Design review of a minibinder against a Staphylococcus UPF0302 domain-containing protein

The binder covered a mostly helical surface of this Staphylococcus UPF0302 domain-containing protein, a patch of aromatic and aliphatic side chains with polar residues around it. All structures and binding effects described here, however plausible, were computed and not measured.

Target sequence: MFEVPINKDKQHFMDYLLFQYQFKSRITVWILNYLKANDSHVKFVKFVDEINPQHTTLEISVENSQQDAVRLTFNQNIYINTNKIFTLIVEDIDQLDIKIHFSHPDYRDTRLDFIILHQLFSHHVDESYIYDLKRIHLNSTTYQHLMHLLESQIDLSLRVKNPDAFKWYTHLLSVLKLRRYKFYEE

Starting binder, 66 residues: SREEEEEYQVRLEELDTGKLILRYALKIIDESGNPTDEQLAFAAQLERDLEEVQRMIDEAERRTGR

Co-folded model of the target and the binder:
Amino acid sequence: MFEVPINKDKQHFMDYLLFQYQFKSRITVWILNYLKANDSHVKFVKFVDEINPQHTTLEISVENSQQDAVRLTFNQNIYINTNKIFTLIVEDIDQLDIKIHFSHPDYRDTRLDFIILHQLFSHHVDESYIYDLKRIHLNSTTYQHLMHLLESQIDLSLRVKNPDAFKWYTHLLSVLKLRRYKFYEE
Amino acid sequence: SREEEEEYQVRLEELDTGKLILRYALKIIDESGNPTDEQLAFAAQLERDLEEVQRMIDEAERRTGR
């Protein structure tokens, strides 16, 4: 299911975004290309559905969105000046969430949903990232694949005696089983 | 018109920021030491984008009568 390493998948996702959407500001295009070029930063980037006020968050907007073209929250301050935004991103940031504002609040991009899932399965992350599972649309086939993968990861975590991985994957399993996801035919 | 001048200054500011961003991205790829063919193709794309940004800046400056 997750065939490519997460950081490579994030770079492919940035290419997908630049192909699929027109963004309100060209700054978004250039920032995404910068992040793609910077392998050491990509590992700190998380694409998110919910904004965490405690996180450094870059908000980017597609052309038809009602939101600001680009906005950075850093140390609980809000920046809209594009030069300042890039200057802050280029400094030693060890955490950056990216929130994409699409044309409608109910719009779901399936490639984004896949990246959110891949991020959750790739490493133990902040608990707040699990909230993004609430709105992801899964078909029954994808749901079954995720359940089998989680069971495999839980078994592995016991064999290698990794208690943090065990706690994380059992928590993910519980969240998926609570049927908070809409299921639809593919 | 005042509206045209304001739009023009916003475009110039964004173009200058774009040059900075593209230069930083190219610097990172150049400093990587042993770039793959994929990285070299990406750098070539970024160099073309930088040239286009410079052309847009030059056009914008010519339009203001400079």
């Amino acid at each position: 299911m997750f065939e490519v390493p997460i950081n490579k998948d994030k770079q492919h996702f940035m290419d997908y975004l630049l192909f699929q959407y027109q963004f309100k500001s060209r700054i978004t295009v250039w920032i995404l290309n910068y992040l793609k070029a910077n392998d050491s930063h990509v590992k700190f980037v998380k694409f998110v559905d919910e904004i965490n006020p405690q996180h450094t968050t870059l908000e980017i907007s597609v052309e038809n969105s009602q939101q600001d073209a680009v906005r950075l929250t850093f140390n609980q301050n809000i920046y809209i000046n594009t030069n300042k935004i890039f200057t802050l991103i280029v400094e030693d940031i060890d955490q950056l969430d990216i929130k994409i504002h699409f044309s409608h609040p109910d719009y779901r991009d399936t490639r984004l949903d896949f990246i959110i899932l891949h991020q959750l399965f790739s490493h133990h992350v902040d608990e707040s990232y699990i909230y993004d599972l609430k709105r992801i649309h899964l078909n029954s086939t994808t749901y079954q694949h995720l359940m089998h993968l989680l069971e495999s990861q839980i078994d592995l975590s016991l064999r290698v005696k990794n208690p943090d991985a065990f706690k994380w994957y059992t928590h993910l399993l519980s969240v998926l089983k609570l049927r908070r996801y809409k299921f639809y035919e593919e | 018109s005042r509206e045209e001048e304001e739009e023009y200054q916003v475009r110039l500011e964004e173009l200058d920021t774009g040059k900075l961003i593209l230069r930083y991205a190219l610097k990172i790829i150049d400093e990587s030491g042993n770039p793959t063919d994929e990285q070299l193709a990406f750098a070539a794309q970024l160099e073309r984008d930088l040239e286009e940004v410079q052309r847009m800046i030059d056009e914008a400056e010519r339009r203001t009568g400079r």

The binder's first helix laid T17, L20, I21 and Y24 across a patch formed by target I27, W30, Y34, T82, F86 and V90. Its second helix placed F42, L46 and V53 along target W30, N33, K36 and A37. Each round mutated the current lead, beginning with this design.

Round 1. E14N/L46I changed both helices. Binder E14 had grazed target I27 and W30, while L46 had rested on target N33. The variant was inferior by the score, and no reliable pose emerged. Asparagine shortens and neutralizes the side chain, and β-branched isoleucine suits a helix less well than leucine, so either could have contributed.

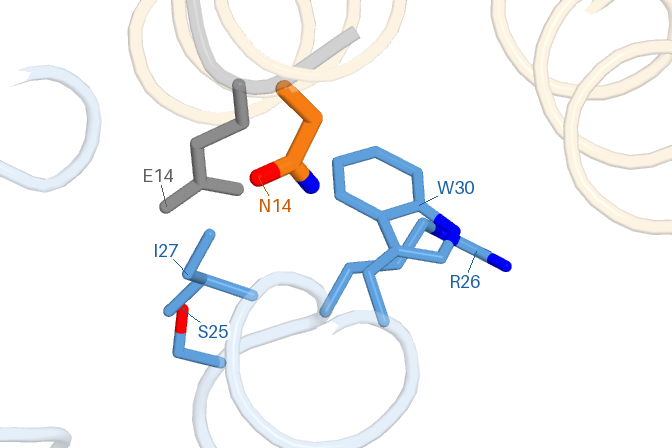
E14N beside target R26, I27 and W30, with the old side chain gray, the new one orange and target residues blue. Throughout, dashed lines are the polar contacts of just the one model drawn; the text counts only contacts that most of the models share.

Round 2. I21M/F42Q/M56L altered binder I21, which sat against target I27, W30, I31 and F86; F42, which covered N33, K36 and A37; and M56, which brushed R26. The score judged the result far inferior, and its placement was uncertain. Flexible methionine and polar glutamine may have been poor substitutes for two firm hydrophobic contacts, though the mutations were not separated.

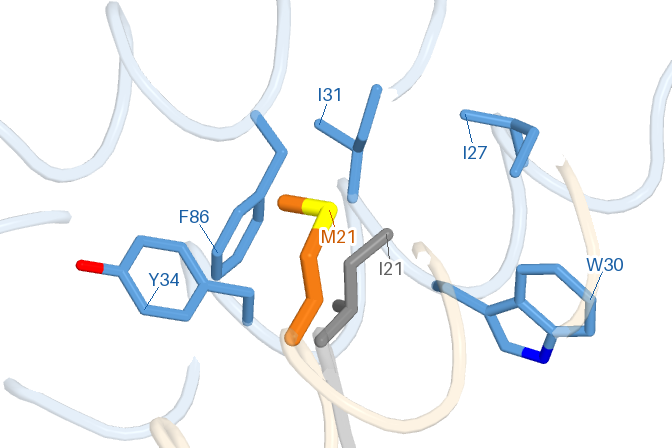
I21M among target I27, W30, I31, Y34 and F86.

Round 3. K19R exchanged one positive residue for another at a first-helix position with no lasting target contact. It was superior by the score and became the current lead. R19 also stayed clear of the target, so the contacts did not explain the gain.

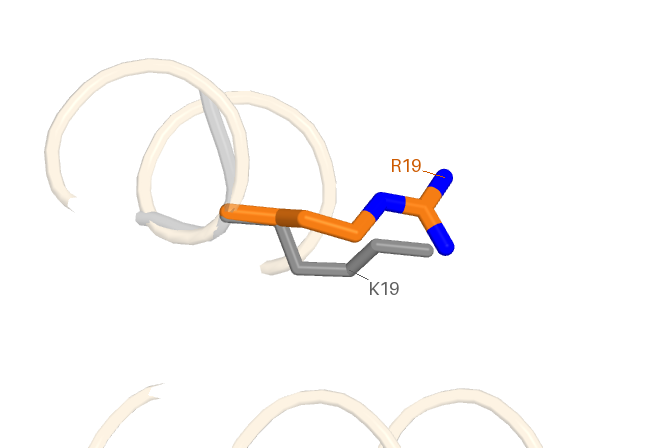
K19R, with no target residue near enough to draw.

Round 4. F42Y added a hydroxyl to the binder ring lying on target N33, K36 and A37. By the score, this was inferior to the lead. Y42 hydrogen-bonded to the N33 backbone and kept A37 but no longer packed on N33 or K36. Binder T17 gained a hydrogen bond to target T82, while I21, L22 and I28 lost contact with target I31, W30 and N38, respectively. The new bonds apparently did not repay the lost packing.

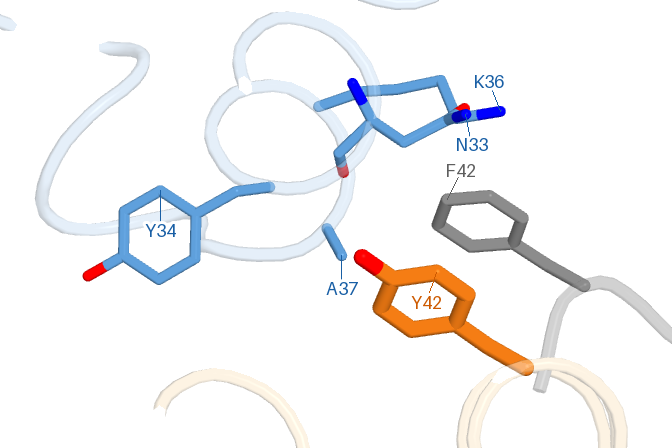
F42Y beside target N33, Y34, K36 and A37.

Round 5. Y24K/F42Q replaced two binder aromatics, Y24 on target Y34, F86 and V90, and F42 on N33, K36 and A37. The pair scored as inferior. K24 still reached all three partners, presumably through its methylene chain, but Q42 retained only K36. Thinner coverage at 42 or a charge beside a hydrophobic patch could have accounted for the decline.

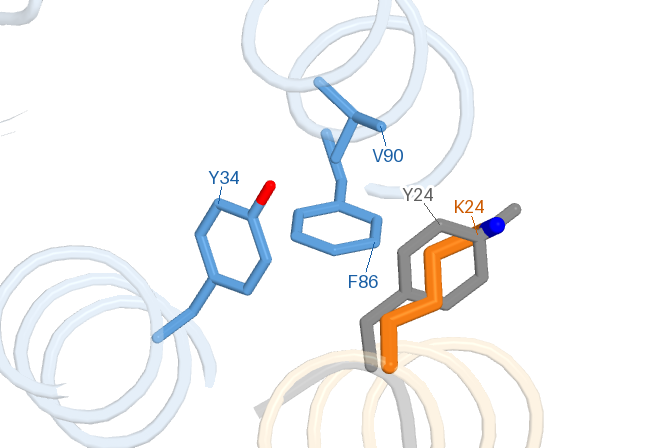
Y24K against target Y34, F86 and V90.

Round 6. I21Y/Y24L/A25R rebuilt the middle of the first helix. Binder I21 had touched target W30, I31 and F86, Y24 had touched Y34, F86 and V90, and A25 had met Y34. A far inferior design resulted, with no dependable binding geometry. Larger side chains at 21 and 25 may have crowded the target's aromatics while leucine covered less surface at 24.

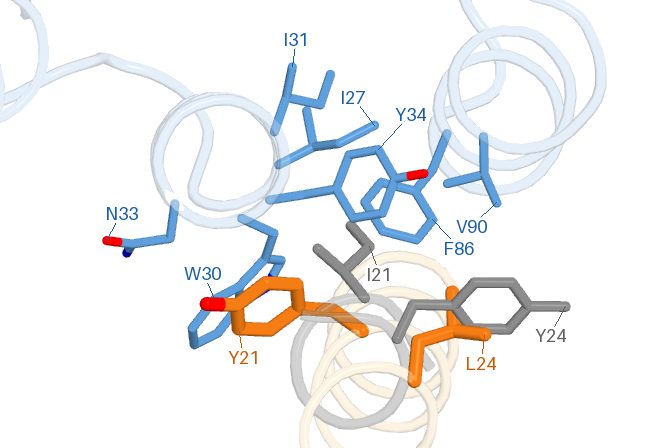
I21Y and Y24L near target W30, I31, Y34, F86 and V90.

Round 7. R11K/E14Q/L22I made three conservative substitutions in the first helix. Binder R11 had no regular partner, E14 lay on target I27, and L22 lay on W30. The score ranked the variant far inferior, and its position on the target was unresolved. Losing the charge at 14 or moving the branch point beside W30 might have mattered.

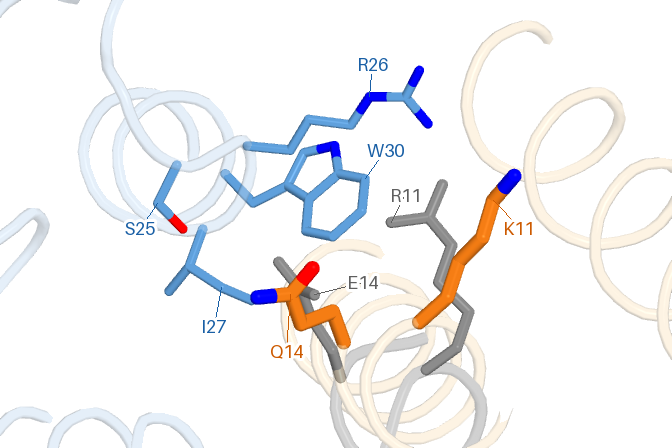
E14Q and R11K near target R26, I27 and W30.

Round 8. E3R/D16S removed two acidic side chains from the first helix, neither in steady contact with the target. This design proved superior by the score and replaced the lead, keeping K19R. Neither new residue made a steady contact either. A less negative binder may have been favored, but the contacts offered no explanation and neither mutation was tested alone.

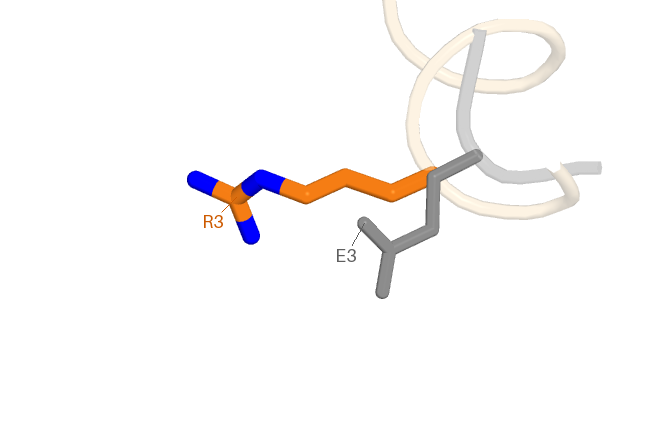
E3R, with no target residue within drawing range.

Round 9. L20I/I21T/Q39K changed binder L20, on target F86; I21, on W30, I31 and F86; and Q39, at the edge of target D39. The combination was far inferior by the score and could not be placed with confidence. Threonine keeps isoleucine's branching but is smaller and polar, which probably suited the aromatic patch poorly, though the other mutations may have shared the cost.

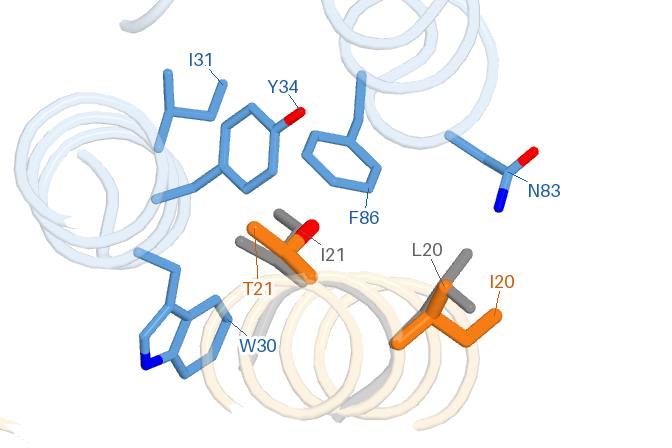
I21T and L20I overlaid on the lead's pose, near target W30, I31, Y34, N83 and F86.

Round 10. G18V/I21L/M56W involved binder G18, just touching target I27 and W30; I21, seated against W30, I31 and F86; and M56, skimming R26. Against the lead it scored as far inferior, with no trustworthy pose. Leucine preserved the hydrophobicity at 21, so shape seemed the likelier problem, either there or in the bulk added at 18 and 56.

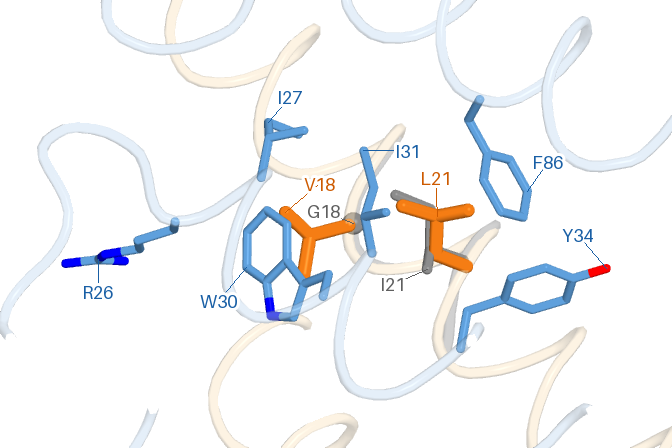
I21L and G18V overlaid on the lead's pose, near target I27, W30, I31 and F86.

Round 11. A25L/F42Q enlarged the binder alanine facing target Y34 and replaced the ring covering N33, K36 and A37. The outcome was far inferior by the score, and the complex was poorly defined. F42Q had been compatible with a defined pose in round 5, which suggested crowding by L25, although the lead had changed since then.

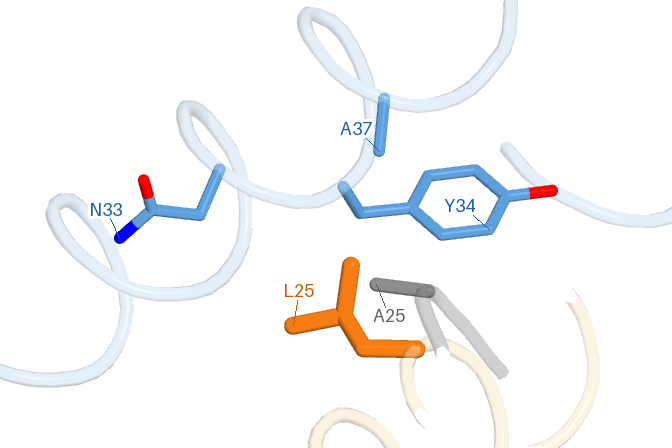
A25L beside target N33, Y34 and A37.

Round 12. E14Q/G18L/L46I changed binder E14 and G18, both in light contact with target I27 and W30, and L46, on N33. It came out far inferior by the score, without a settled pose. As with valine in round 10, a side chain at 18 may have obstructed the helix's approach to W30, but the other two mutations had also appeared in inferior variants.

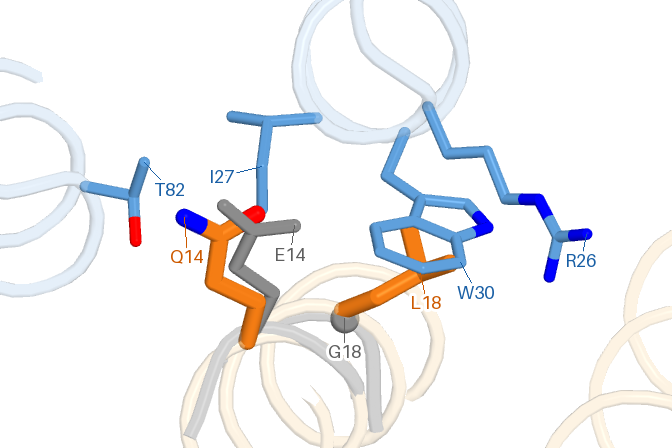
E14Q and G18L overlaid on the lead's pose, near target R26, I27, W30 and T82.

Round 13. E14I/E38F replaced two binder glutamates with hydrophobic residues. E14 had grazed target I27 and W30, and E38 had formed a salt bridge with target K8. The score placed this far inferior to the lead, and no convincing complex formed. Phenylalanine could not maintain the salt bridge, and the rim of the site may have preferred charge to extra nonpolar surface.

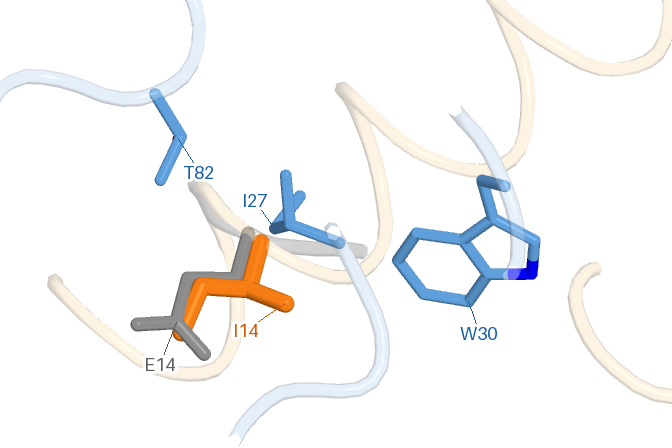
E14I overlaid on the lead's pose, near target I27, W30 and T82.

Round 14. E14Q/Y24F neutralized the binder glutamate bordering target I27 and W30 and removed the hydroxyl from the ring on Y34, F86 and V90. By the score it was far inferior, and its pose was uncertain. Every variant lacking E14 had fared poorly, hinting that the carboxylate mattered near target R26, but none isolated it and the tyrosine hydroxyl might also have counted.

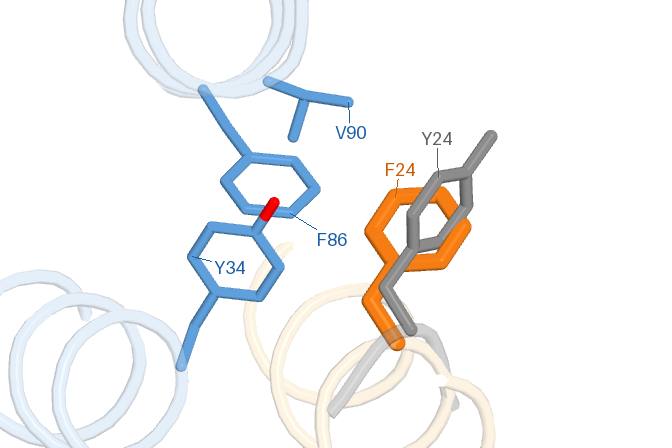
Y24F overlaid on the lead's pose, near target Y34, F86 and V90.

Round 15. Q9R/R23P/I28T changed binder Q9 and R23, neither with a steady target partner, and I28, which leaned on target Y34 and N38. The variant was far superior by the score and became the current lead. T28 hydrogen-bonded to N38, while R9 and P23 made no lasting contact. The pose shifted: binder E14 gained packing and a salt bridge with target R26, and E13 reached I27, while I21, L22 and A25 lost target I31, W30 and Y34, respectively. Proline, which lacks the amide hydrogen for a helical hydrogen bond, may have bent the helix into a better fit, but no single mutation could be credited.

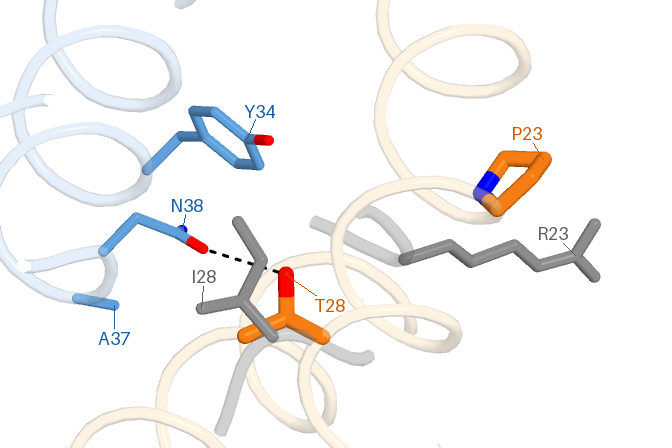
I28T and R23P near target Y34, A37 and N38.

Round 16. E13S/L20A shortened binder E13, which lay across target I27 and T82, and L20, which lay on N83 and F86. This was far inferior by the score. S13 only brushed T82, and A20 only brushed N83. Binder E14 also lost target I27 and W30, and Y24 lost Y34. The longer side chains had probably helped seat the whole helix, though their shares were not separated.

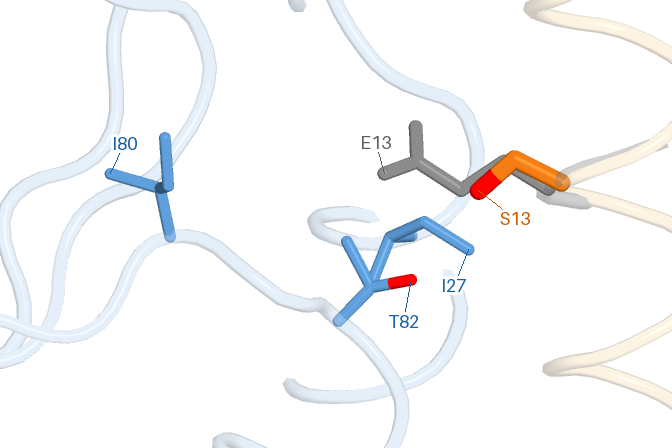
E13S beside target I27, I80 and T82.

Round 17. N34E added a negative charge in the binder's connecting loop, where asparagine had no steady target contact. The score was essentially unchanged, and the lead was retained. E34 found no partner either, consistent with a tolerant position outside the interface.

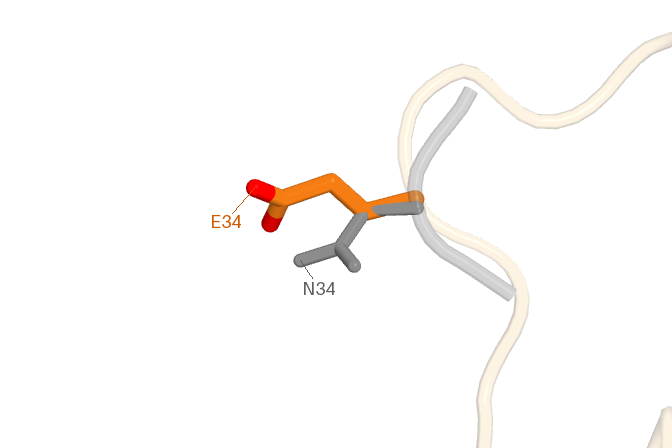
N34E, with no target residue close enough to show.

Round 18. E38D/V53I changed the second helix. Binder E38 had packed on target K36 and A37, salt-bridging K36 while lying near the like-charged D15, and V53 had touched R26. The variant was about level by the score and was not carried forward. D38 kept the packing and salt bridge without the close approach to D15, and I53 added W30. Binder E13 lost target I27, and E14 lost I27 and W30, so gains and losses may have cancelled.

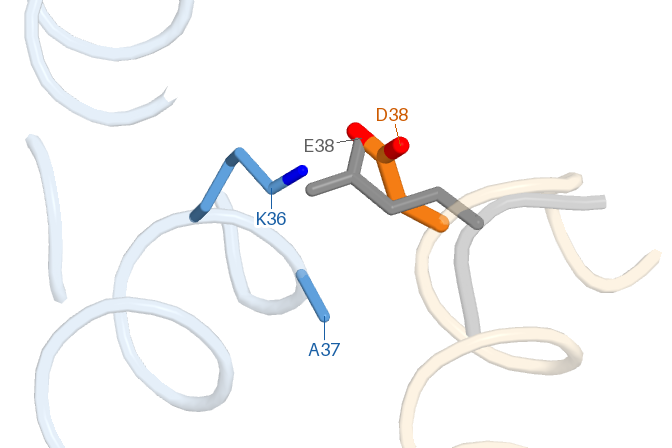
E38D beside target K36 and A37.

The best design came from round 15 and carried E3R/Q9R/D16S/K19R/R23P/I28T. It was far superior to the start by the score, and its interface was predicted with confidence.

Final binder: SRREEEEYRVRLEELSTGRLILPYALKTIDESGNPTDEQLAFAAQLERDLEEVQRMIDEAERRTGR

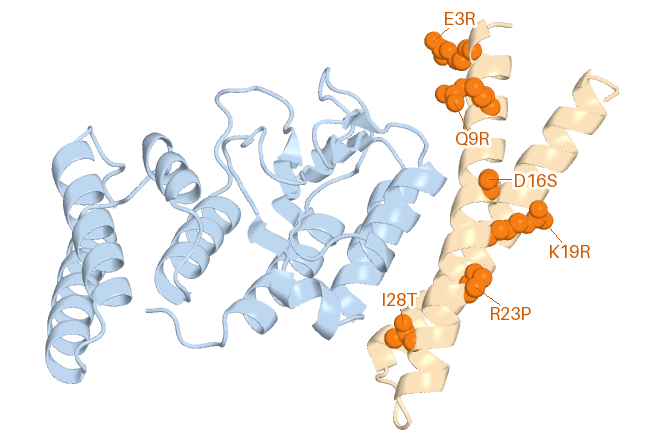
The final complex, with the target pale blue, the binder pale orange and side chains that differ from the start as orange spheres.

The predictions favored a hydrophobic center over target W30, Y34 and F86. In the final model, binder L20 covered N83 and F86, I21 met W30 and F86, and F42 and L46 closed over W30 from the second helix. Tyrosine at 24 suited its place, packing on Y34, F86 and V90 while hydrogen-bonding to E91. Position 42 did best as phenylalanine, and even an added hydroxyl was unfavorable before the pose shifted.

Around that center, the models favored polar partners. Binder E13 lay on target I27 and T82, acidic residues at 14 and 38 paired with R26 and K36, and D49 hydrogen-bonded to W30. Small hydroxyl-bearing residues served the edges, with binder S16 bonding to target N83, T17 to T82 and N83, and T28 to N38. Glutamate at 34 and the E38D/V53I pair were tolerated.

The predictions argued against replacing I21, neutralizing E14, adding bulk at 18 or 25, and shortening 13 and 20 together. These cautions came from combined mutations, and all but the last predated the shift in pose, so they applied more firmly to the combinations than to any one position.